A nanobody against a bacterial HPr family phosphocarrier protein

The target is a bacterial phosphocarrier protein of the HPr family, with the sequence: MEFRASFVINNKLGLHARPAAKLAKLACAYKAQVFLVRAGQMADAKSVLDILTLACPPGTNLEVVAKGPDAEEAIEAILKLVKEKFGEE

The starting design is a nanobody (VHH) of 122 residues: EVQLVESGGGLVQPGGSLRLSCAASGFTFSSYTMSWVRQAPGKGLEWIGRITSDGIILYNPSLKSLVTISRDNSKNTLYLQMNSLRAEDTATYYCARDLGDTLRFTINADIWGQGTTVTVSS

A model of the two together, with the target as the first chain:
Amino acid sequence: MEFRASFVINNKLGLHARPAAKLAKLACAYKAQVFLVRAGQMADAKSVLDILTLACPPGTNLEVVAKGPDAEEAIEAILKLVKEKFGEE
Amino acid sequence: EVQLVESGGGLVQPGGSLRLSCAASGFTFSSYTMSWVRQAPGKGLEWIGRITSDGIILYNPSLKSLVTISRDNSKNTLYLQMNSLRAEDTATYYCARDLGDTLRFTINADIWGQGTTVTVSS
Repeated sequence: MEFRASFVINNKLGLHARPAAKLAKLACAYKAQVFLVRAGQMADAKSVLDILTLACPPGTNLEVVAKGPDAEEAIEAILKLVKEKFGEE
Repeated sequence: EVQLVESGGGLVQPGGSLRLSCAASGFTFSSYTMSWVRQAPGKGLEWIGRITSDGIILYNPSLKSLVTISRDNSKNTLYLQMNSLRAEDTATYYCARDLGDTLRFTINADIWGQGTTVTVSS
């Protein structure tokens, strides 16, 4: 079963190295495969380098997709991190 | 008086597309999470997805339909774009004010519209 959600990057500097690292670290805590999708481009959410290839400034729309035994929990955790703006302004 | 009014339903051929609208009135639309729900003839309610006040969208993971939820807070309107429609998408589609501000894949709605009927038939 594949869980998906979408969101907008709202922190001032976008999805740069620090929030990408936080996202990847969070995703790595889950067994599910987790991907970010921007305009059809897919990135492994467990890889900081893959996340950065998406080049997501503030205002970017992203989809997150998770497959696996804990996919729902992974999505919920990621959405919470997004809602908290990765601990940034 | 709080109201939700769906529109845009109709007869469409398999493979077609349709955009449903839900006009909201009587409350601060921009402050609420909103959901789409459908009911096929003779079936129970099936949650389609929700969009939060800050633009987070969750979709029912069991739904095979190709849908996109959006909102325009300046028009107090919720949208459901449906593509590649199949006979299984035949249903009455309801918009609902979602009480949950949780990021869970479940529904808790207090206000419902009357529904708009979509029929997918060759």

Residues are numbered sequentially along each chain, not by an antibody scheme. All structures here, and the effect of every swap, are computed rather than measured.

The starting design sits against a strand and a helix of the target. In the binder's CDR2, Ile57 and Tyr59 form backbone-to-backbone hydrogen bonds with the strand's Ser6 and Arg4, respectively, and Tyr59 also rests against Arg4. The binder's Ile56 and Leu58, joined by Leu103 of CDR3, gather around Leu79 on the target helix. Phe105, also in CDR3, reaches both elements, touching target Phe3, Glu72 and Ile75, while framework Pro61 lies against target Met1 and Phe3. Each round alters the working design, meaning the best one so far, and is judged against it.

1. Per the model, Y59W probably boosts affinity for the target. Tryptophan at this CDR2 position keeps tyrosine's backbone hydrogen bond and packing with target Arg4, and extends along the strand to Ala5 and Ser6. Elsewhere, binder Leu103 gains contact with target Lys83, and binder Phe105 with target Arg4. The broader indole ring plausibly covers the strand better. Y59W is carried forward.

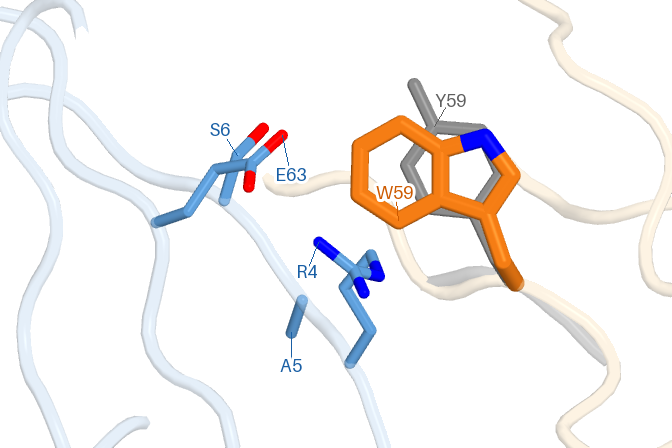
Y59W beside target Arg4, Ala5, Ser6 and Glu63, with the old side chain gray, the new one orange and target residues blue. Dashes in these pictures mark polar contacts in a single prediction; the text follows the consensus of the predictions, so the two can differ.

2. After L103K, the binder is predicted to hold the target far more loosely than the working design does. The CDR3 leucine lies against Leu79, Lys80 and Lys83 of the target helix, whereas the lysine variant cannot be placed reliably. A positive charge is probably unwelcome beside a hydrophobic residue and neighboring lysines. Leu103 stays.

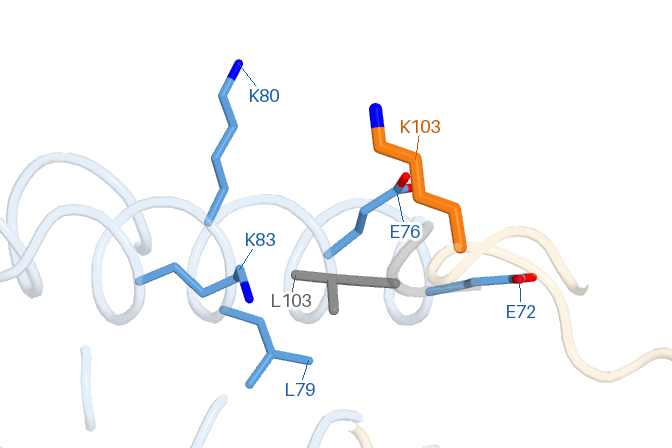
L103K laid onto the earlier design's pose, with target Glu72, Glu76, Leu79, Lys80 and Lys83.

3. Carrying R104A, the binder is expected to bind much worse than the working design. Arg104 in CDR3 only grazes target Glu72 and Glu76, yet with alanine no dependable complex emerges. Such light contacts hardly explain the size of the loss, though attraction between arginine and these acidic residues may matter even without close packing. The swap is dropped.

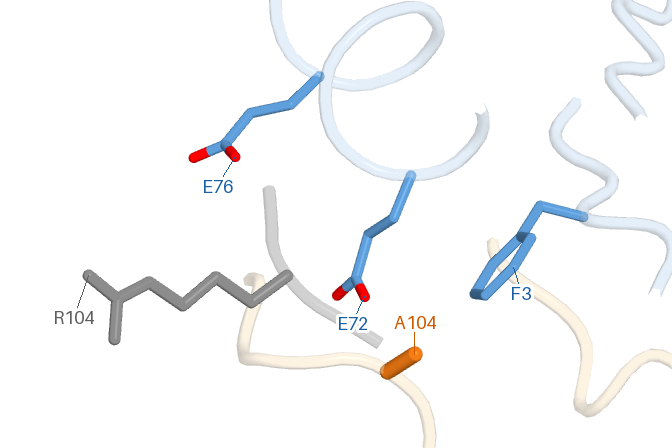
R104A laid onto the earlier design's pose, with target Phe3, Glu72 and Glu76.

4. Set against the working design, D54W is computed to bind far more weakly. Asp54 in CDR2 forms a salt bridge with target Lys83, and with tryptophan the binder's placement becomes uncertain. Loss of the charge pair is a likely cause, although the added bulk may contribute. Asp54 is retained.

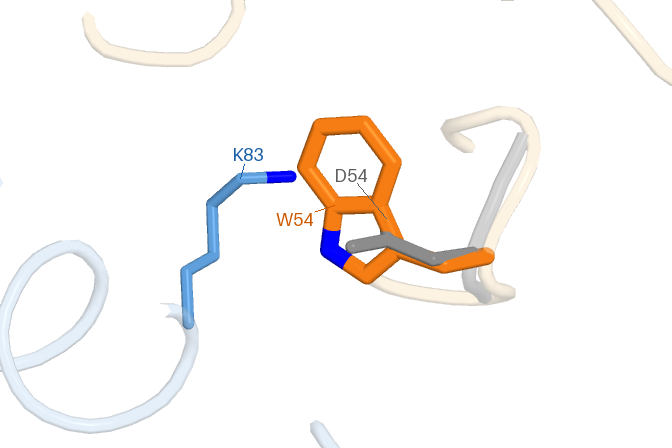
D54W laid onto the earlier design's pose, with target Lys83.

5. L99K registers in the prediction as probably tighter than the working design. Neither leucine nor lysine at this CDR3 position keeps up any contact with the target, so the contacts do not explain the gain. An indirect effect on the shape of the loop is conceivable. L99K joins Y59W in the working design.

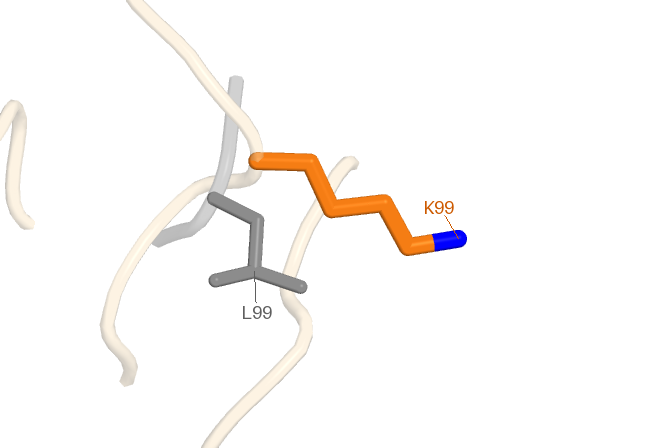
L99K, with no target residue close enough to be drawn.

6. D54W is tried again, now alongside Lys99, and the predicted call is sharply reduced binding. Binder Asp54 still pairs with target Lys83 before the swap, and the variant again finds no convincing position. The repeat suggests that the preference for aspartate holds with either residue at binder position 99. The working design is unchanged.

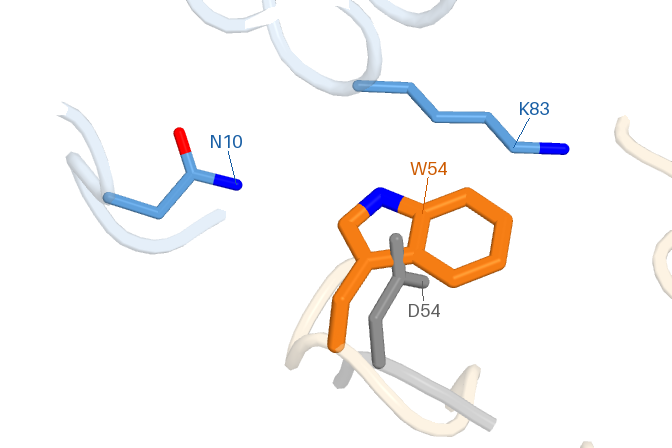
D54W with target Asn10 and Lys83.

7. According to the model, W59Q probably lowers affinity. Binder Trp59 spans target Arg4, Ala5 and Ser6, but glutamine merely brushes Arg4 and loses the backbone hydrogen bond to it. Since glutamine has the same backbone atoms to offer, the ring's packing may be what holds the main chain in place. Trp59 stays.

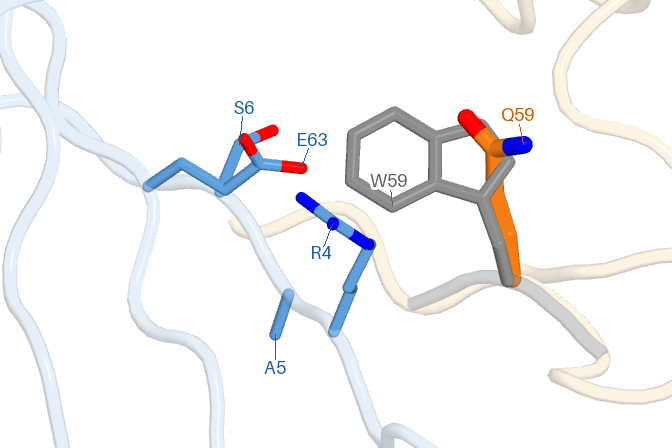
W59Q with target Arg4, Ala5, Ser6 and Glu63.

8. After L103N, the modelled grip on the target is much looser than that of the working design. Leucine's packing against target Leu79, Lys80 and Lys83 gives way to a complex too uncertain to describe. Asparagine is uncharged, so repulsion cannot be the whole story at this position. The site seems to need a nonpolar side chain against Leu79 and the hydrocarbon stems of the lysines, and leucine is kept.

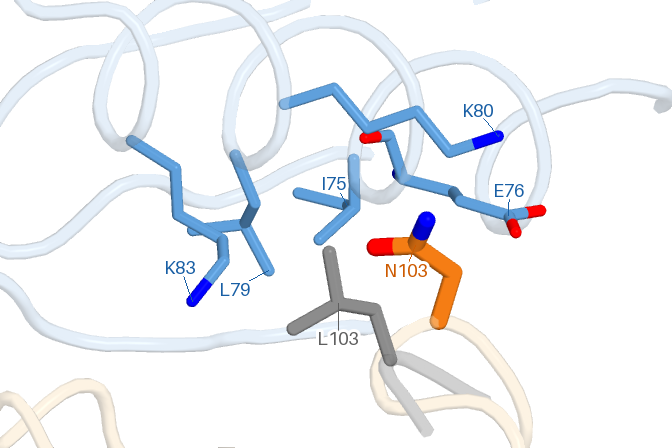
L103N laid onto the earlier design's pose, with target Ile75, Glu76, Leu79, Lys80 and Lys83.

9. Carrying G55Y, the binder is predicted to bind better than the working design. Glycine at this CDR2 position makes glancing contact with target Ser6, and tyrosine skims both Ser6 and Phe7. That is too little to account clearly for the gain, and replacing a flexible glycine may also steady the loop. The working design now holds Y59W+L99K+G55Y.

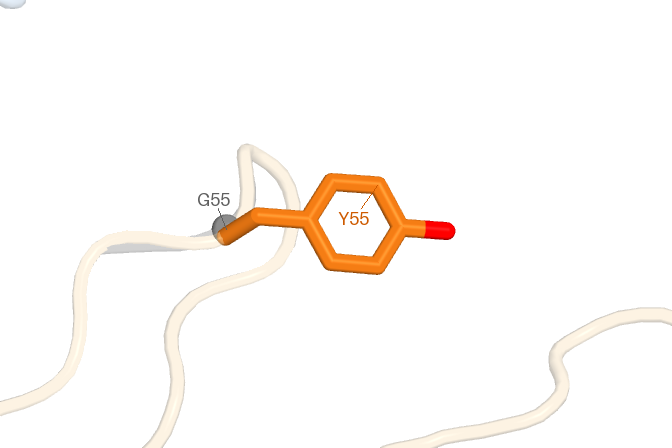
G55Y, with no target residue near enough to be drawn.

10. W59Y, compared with the working design, gives weaker computed binding. The restored tyrosine only just reaches target Arg4, without tryptophan's backbone hydrogen bond or its packing from Arg4 to Ser6. Binder Phe105 also loses a backbone hydrogen bond that it now makes to target Glu72. Tyrosine did bond to Arg4 in the starting design, so that detail depends on context, but both comparisons favor the larger ring. Trp59 remains.

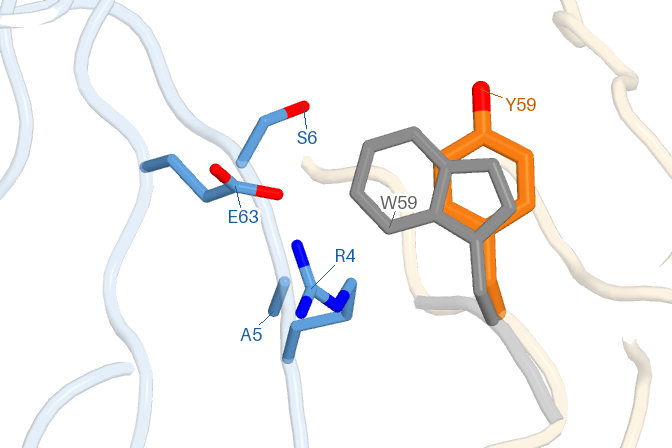
W59Y with target Arg4, Ala5, Ser6 and Glu63.

11. The model flags F105M as probably far looser than the working design. Phe105 in CDR3 nestles against target Phe3, Arg4, Glu72 and Ile75. Methionine keeps Phe3 and Glu72, including the backbone hydrogen bond, but gives up Arg4 and Ile75, and binder Trp59 loses its backbone bond to Arg4. Hydrophobicity alone appears insufficient, perhaps because a flexible chain cannot fill the space between strand and helix as a flat ring does. The swap is discarded.

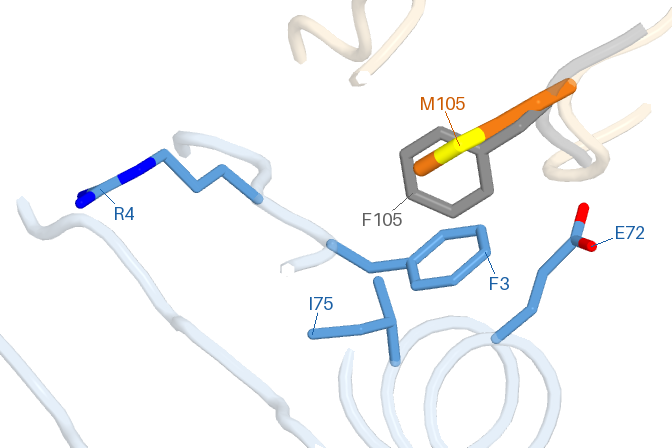
F105M with target Phe3, Arg4, Glu72 and Ile75.

12. For L103R, the prediction is a large reduction in binding. Binder Leu103 at this stage rests on target Leu79 and Lys80, and the arginine variant has no trustworthy docked arrangement. Like lysine and asparagine, arginine brings a polar end group to a patch that apparently favors hydrocarbon, and its long stem does not compensate. Leu103 is retained.

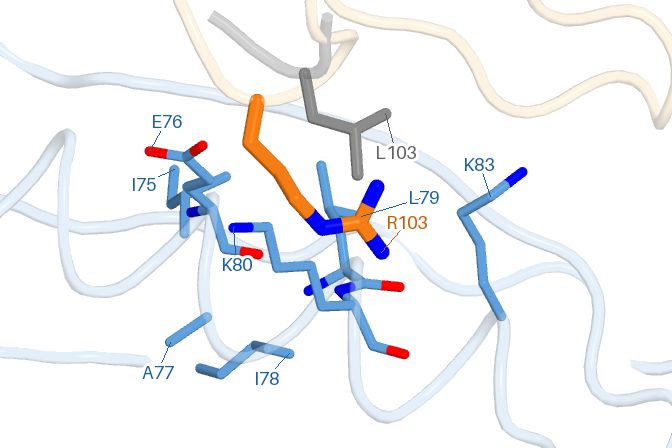
L103R laid onto the earlier design's pose, with target Ile75, Glu76, Ala77, Ile78, Leu79, Lys80 and Lys83.

13. Per the model, F105H probably lowers affinity a great deal. Histidine preserves the packing with target Phe3 and Glu72 and the backbone bond to Glu72, and even adds another hydrogen bond to that residue. However, it loses target Arg4 and Ile75, while binder Trp59 loses its backbone bond to Arg4 and binder Pro61 leaves target Met1. The new polar contact seemingly cannot repay the loss of a larger, more hydrophobic ring. Phe105 stays.

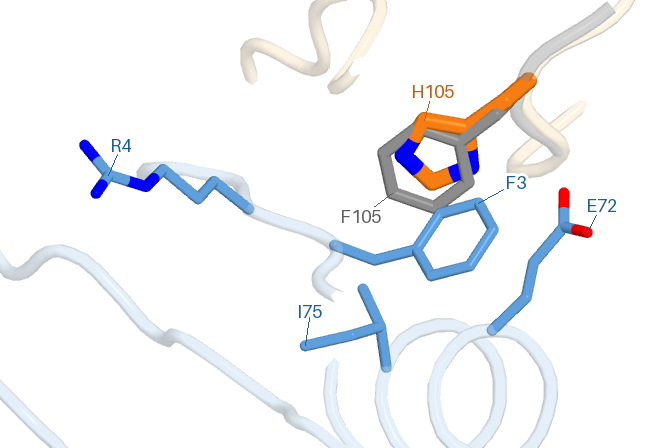
F105H with target Phe3, Arg4, Glu72 and Ile75.

14. After L58Y, the binder is expected to hold on far less tightly than the working design. Leu58 in CDR2 sits against target Leu79, and with tyrosine the model cannot settle on a binding mode. The likeliest reading is that a long, rigid ring tipped with a hydroxyl does not fit the space leucine occupies. The swap is not kept.

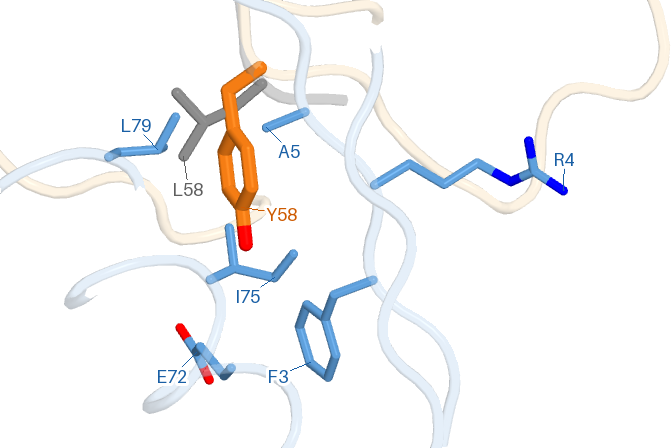
L58Y with target Phe3, Arg4, Ala5, Glu72, Ile75 and Leu79.

15. Carrying L58N, the binder is modelled as binding much worse than the working design. The leucine that meets target Leu79 is again removed, and again no reliable complex results. Asparagine is close to leucine in size, so crowding is an unlikely cause here. Its amide is probably a poor partner for a nonpolar surface. Leu58 remains.

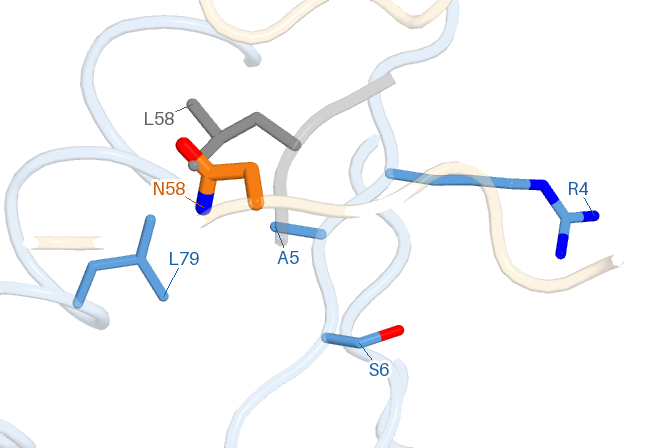
L58N with target Arg4, Ala5, Ser6 and Leu79.

16. Relative to the working design, F105K is predicted to be far weaker. Where phenylalanine engages target Phe3, Arg4, Glu72 and Ile75, lysine leaves the binder's position unresolved. A charge pair with Glu72 might look attractive, but together with methionine and histidine, this result suggests that the site depends on a large nonpolar ring. Phe105 is kept.

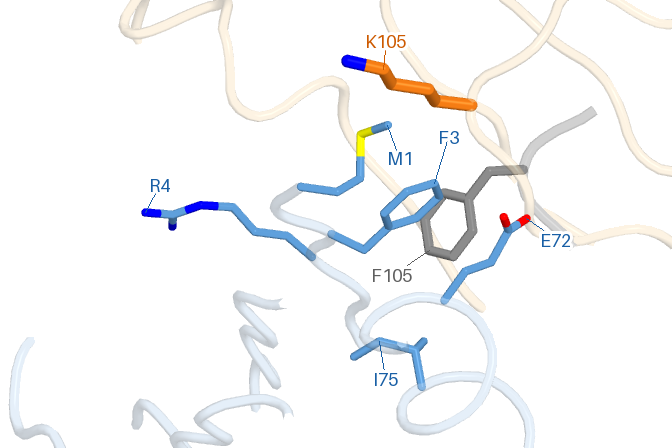
F105K with target Met1, Phe3, Arg4, Glu72 and Ile75.

17. L58V comes out of the prediction as probably looser than the working design. Valine touches target Ala5 instead of Leu79. Binder Arg104 loses the salt bridge it has by now formed with target Glu76, and binder Phe105 loses its contact with target Arg4 and its backbone bond to Glu72. Remaining aliphatic may explain why valine costs less than tyrosine or asparagine, but it seems too short to reach the helix. Leucine stays.

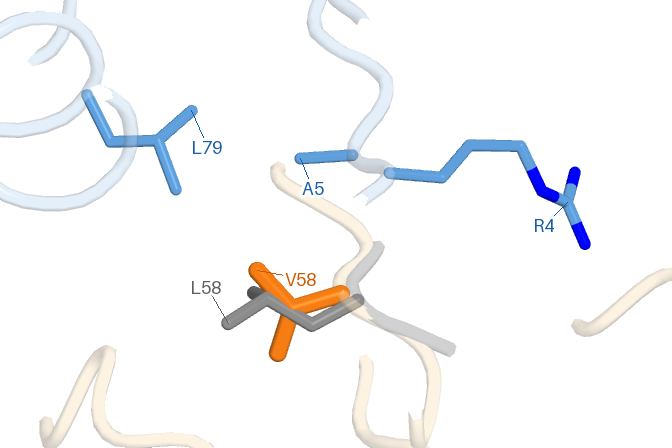
L58V with target Arg4, Ala5 and Leu79.

The best design overall carries G55Y+Y59W+L99K. It is predicted to bind far better than the start, and its interface is modelled with confidence. Its sequence is: EVQLVESGGGLVQPGGSLRLSCAASGFTFSSYTMSWVRQAPGKGLEWIGRITSDYIILWNPSLKSLVTISRDNSKNTLYLQMNSLRAEDTATYYCARDKGDTLRFTINADIWGQGTTVTVSS

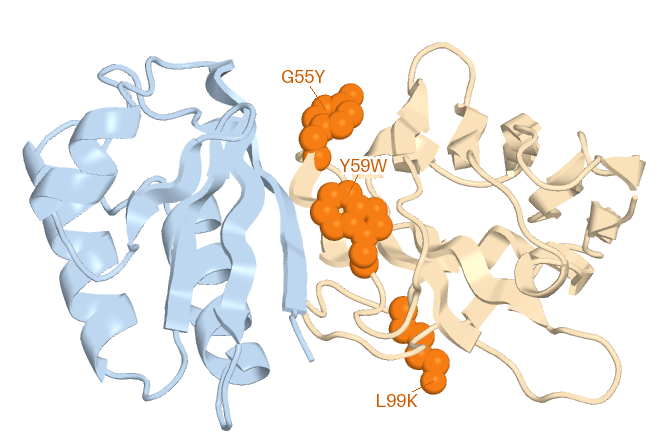
The whole final complex, with the target pale blue, the binder pale orange and the side chains that differ from the start as orange spheres.

The predictions favor a binder that engages the target's strand and helix together. Along the strand, binder Ile57 and Trp59 make backbone hydrogen bonds to target Ser6 and Arg4, with tryptophan preferred to tyrosine or glutamine at position 59. On the helix, target Leu79 is the center of a hydrophobic cluster with binder Ile56, Leu58 and Leu103, and leucine outperforms every alternative tried at 58 and 103. Between strand and helix, binder position 105 favors phenylalanine. Binder Ile56, Ile57 and Pro61 all make contacts, but their side-chain preferences are untested.

Around this core, the predictions favor complementary charges: binder Asp54 opposite target Lys83, and binder Arg104 opposite target Glu76. Tyr55 and Lys99 in the binder also help, for reasons the contacts leave open. The changes to avoid, by the same predictions, are polar or charged side chains at 58, 103 or 105, a bulkier or shorter residue at 58, a flexible chain at 105, a smaller residue at 59, and removal of either charged partner.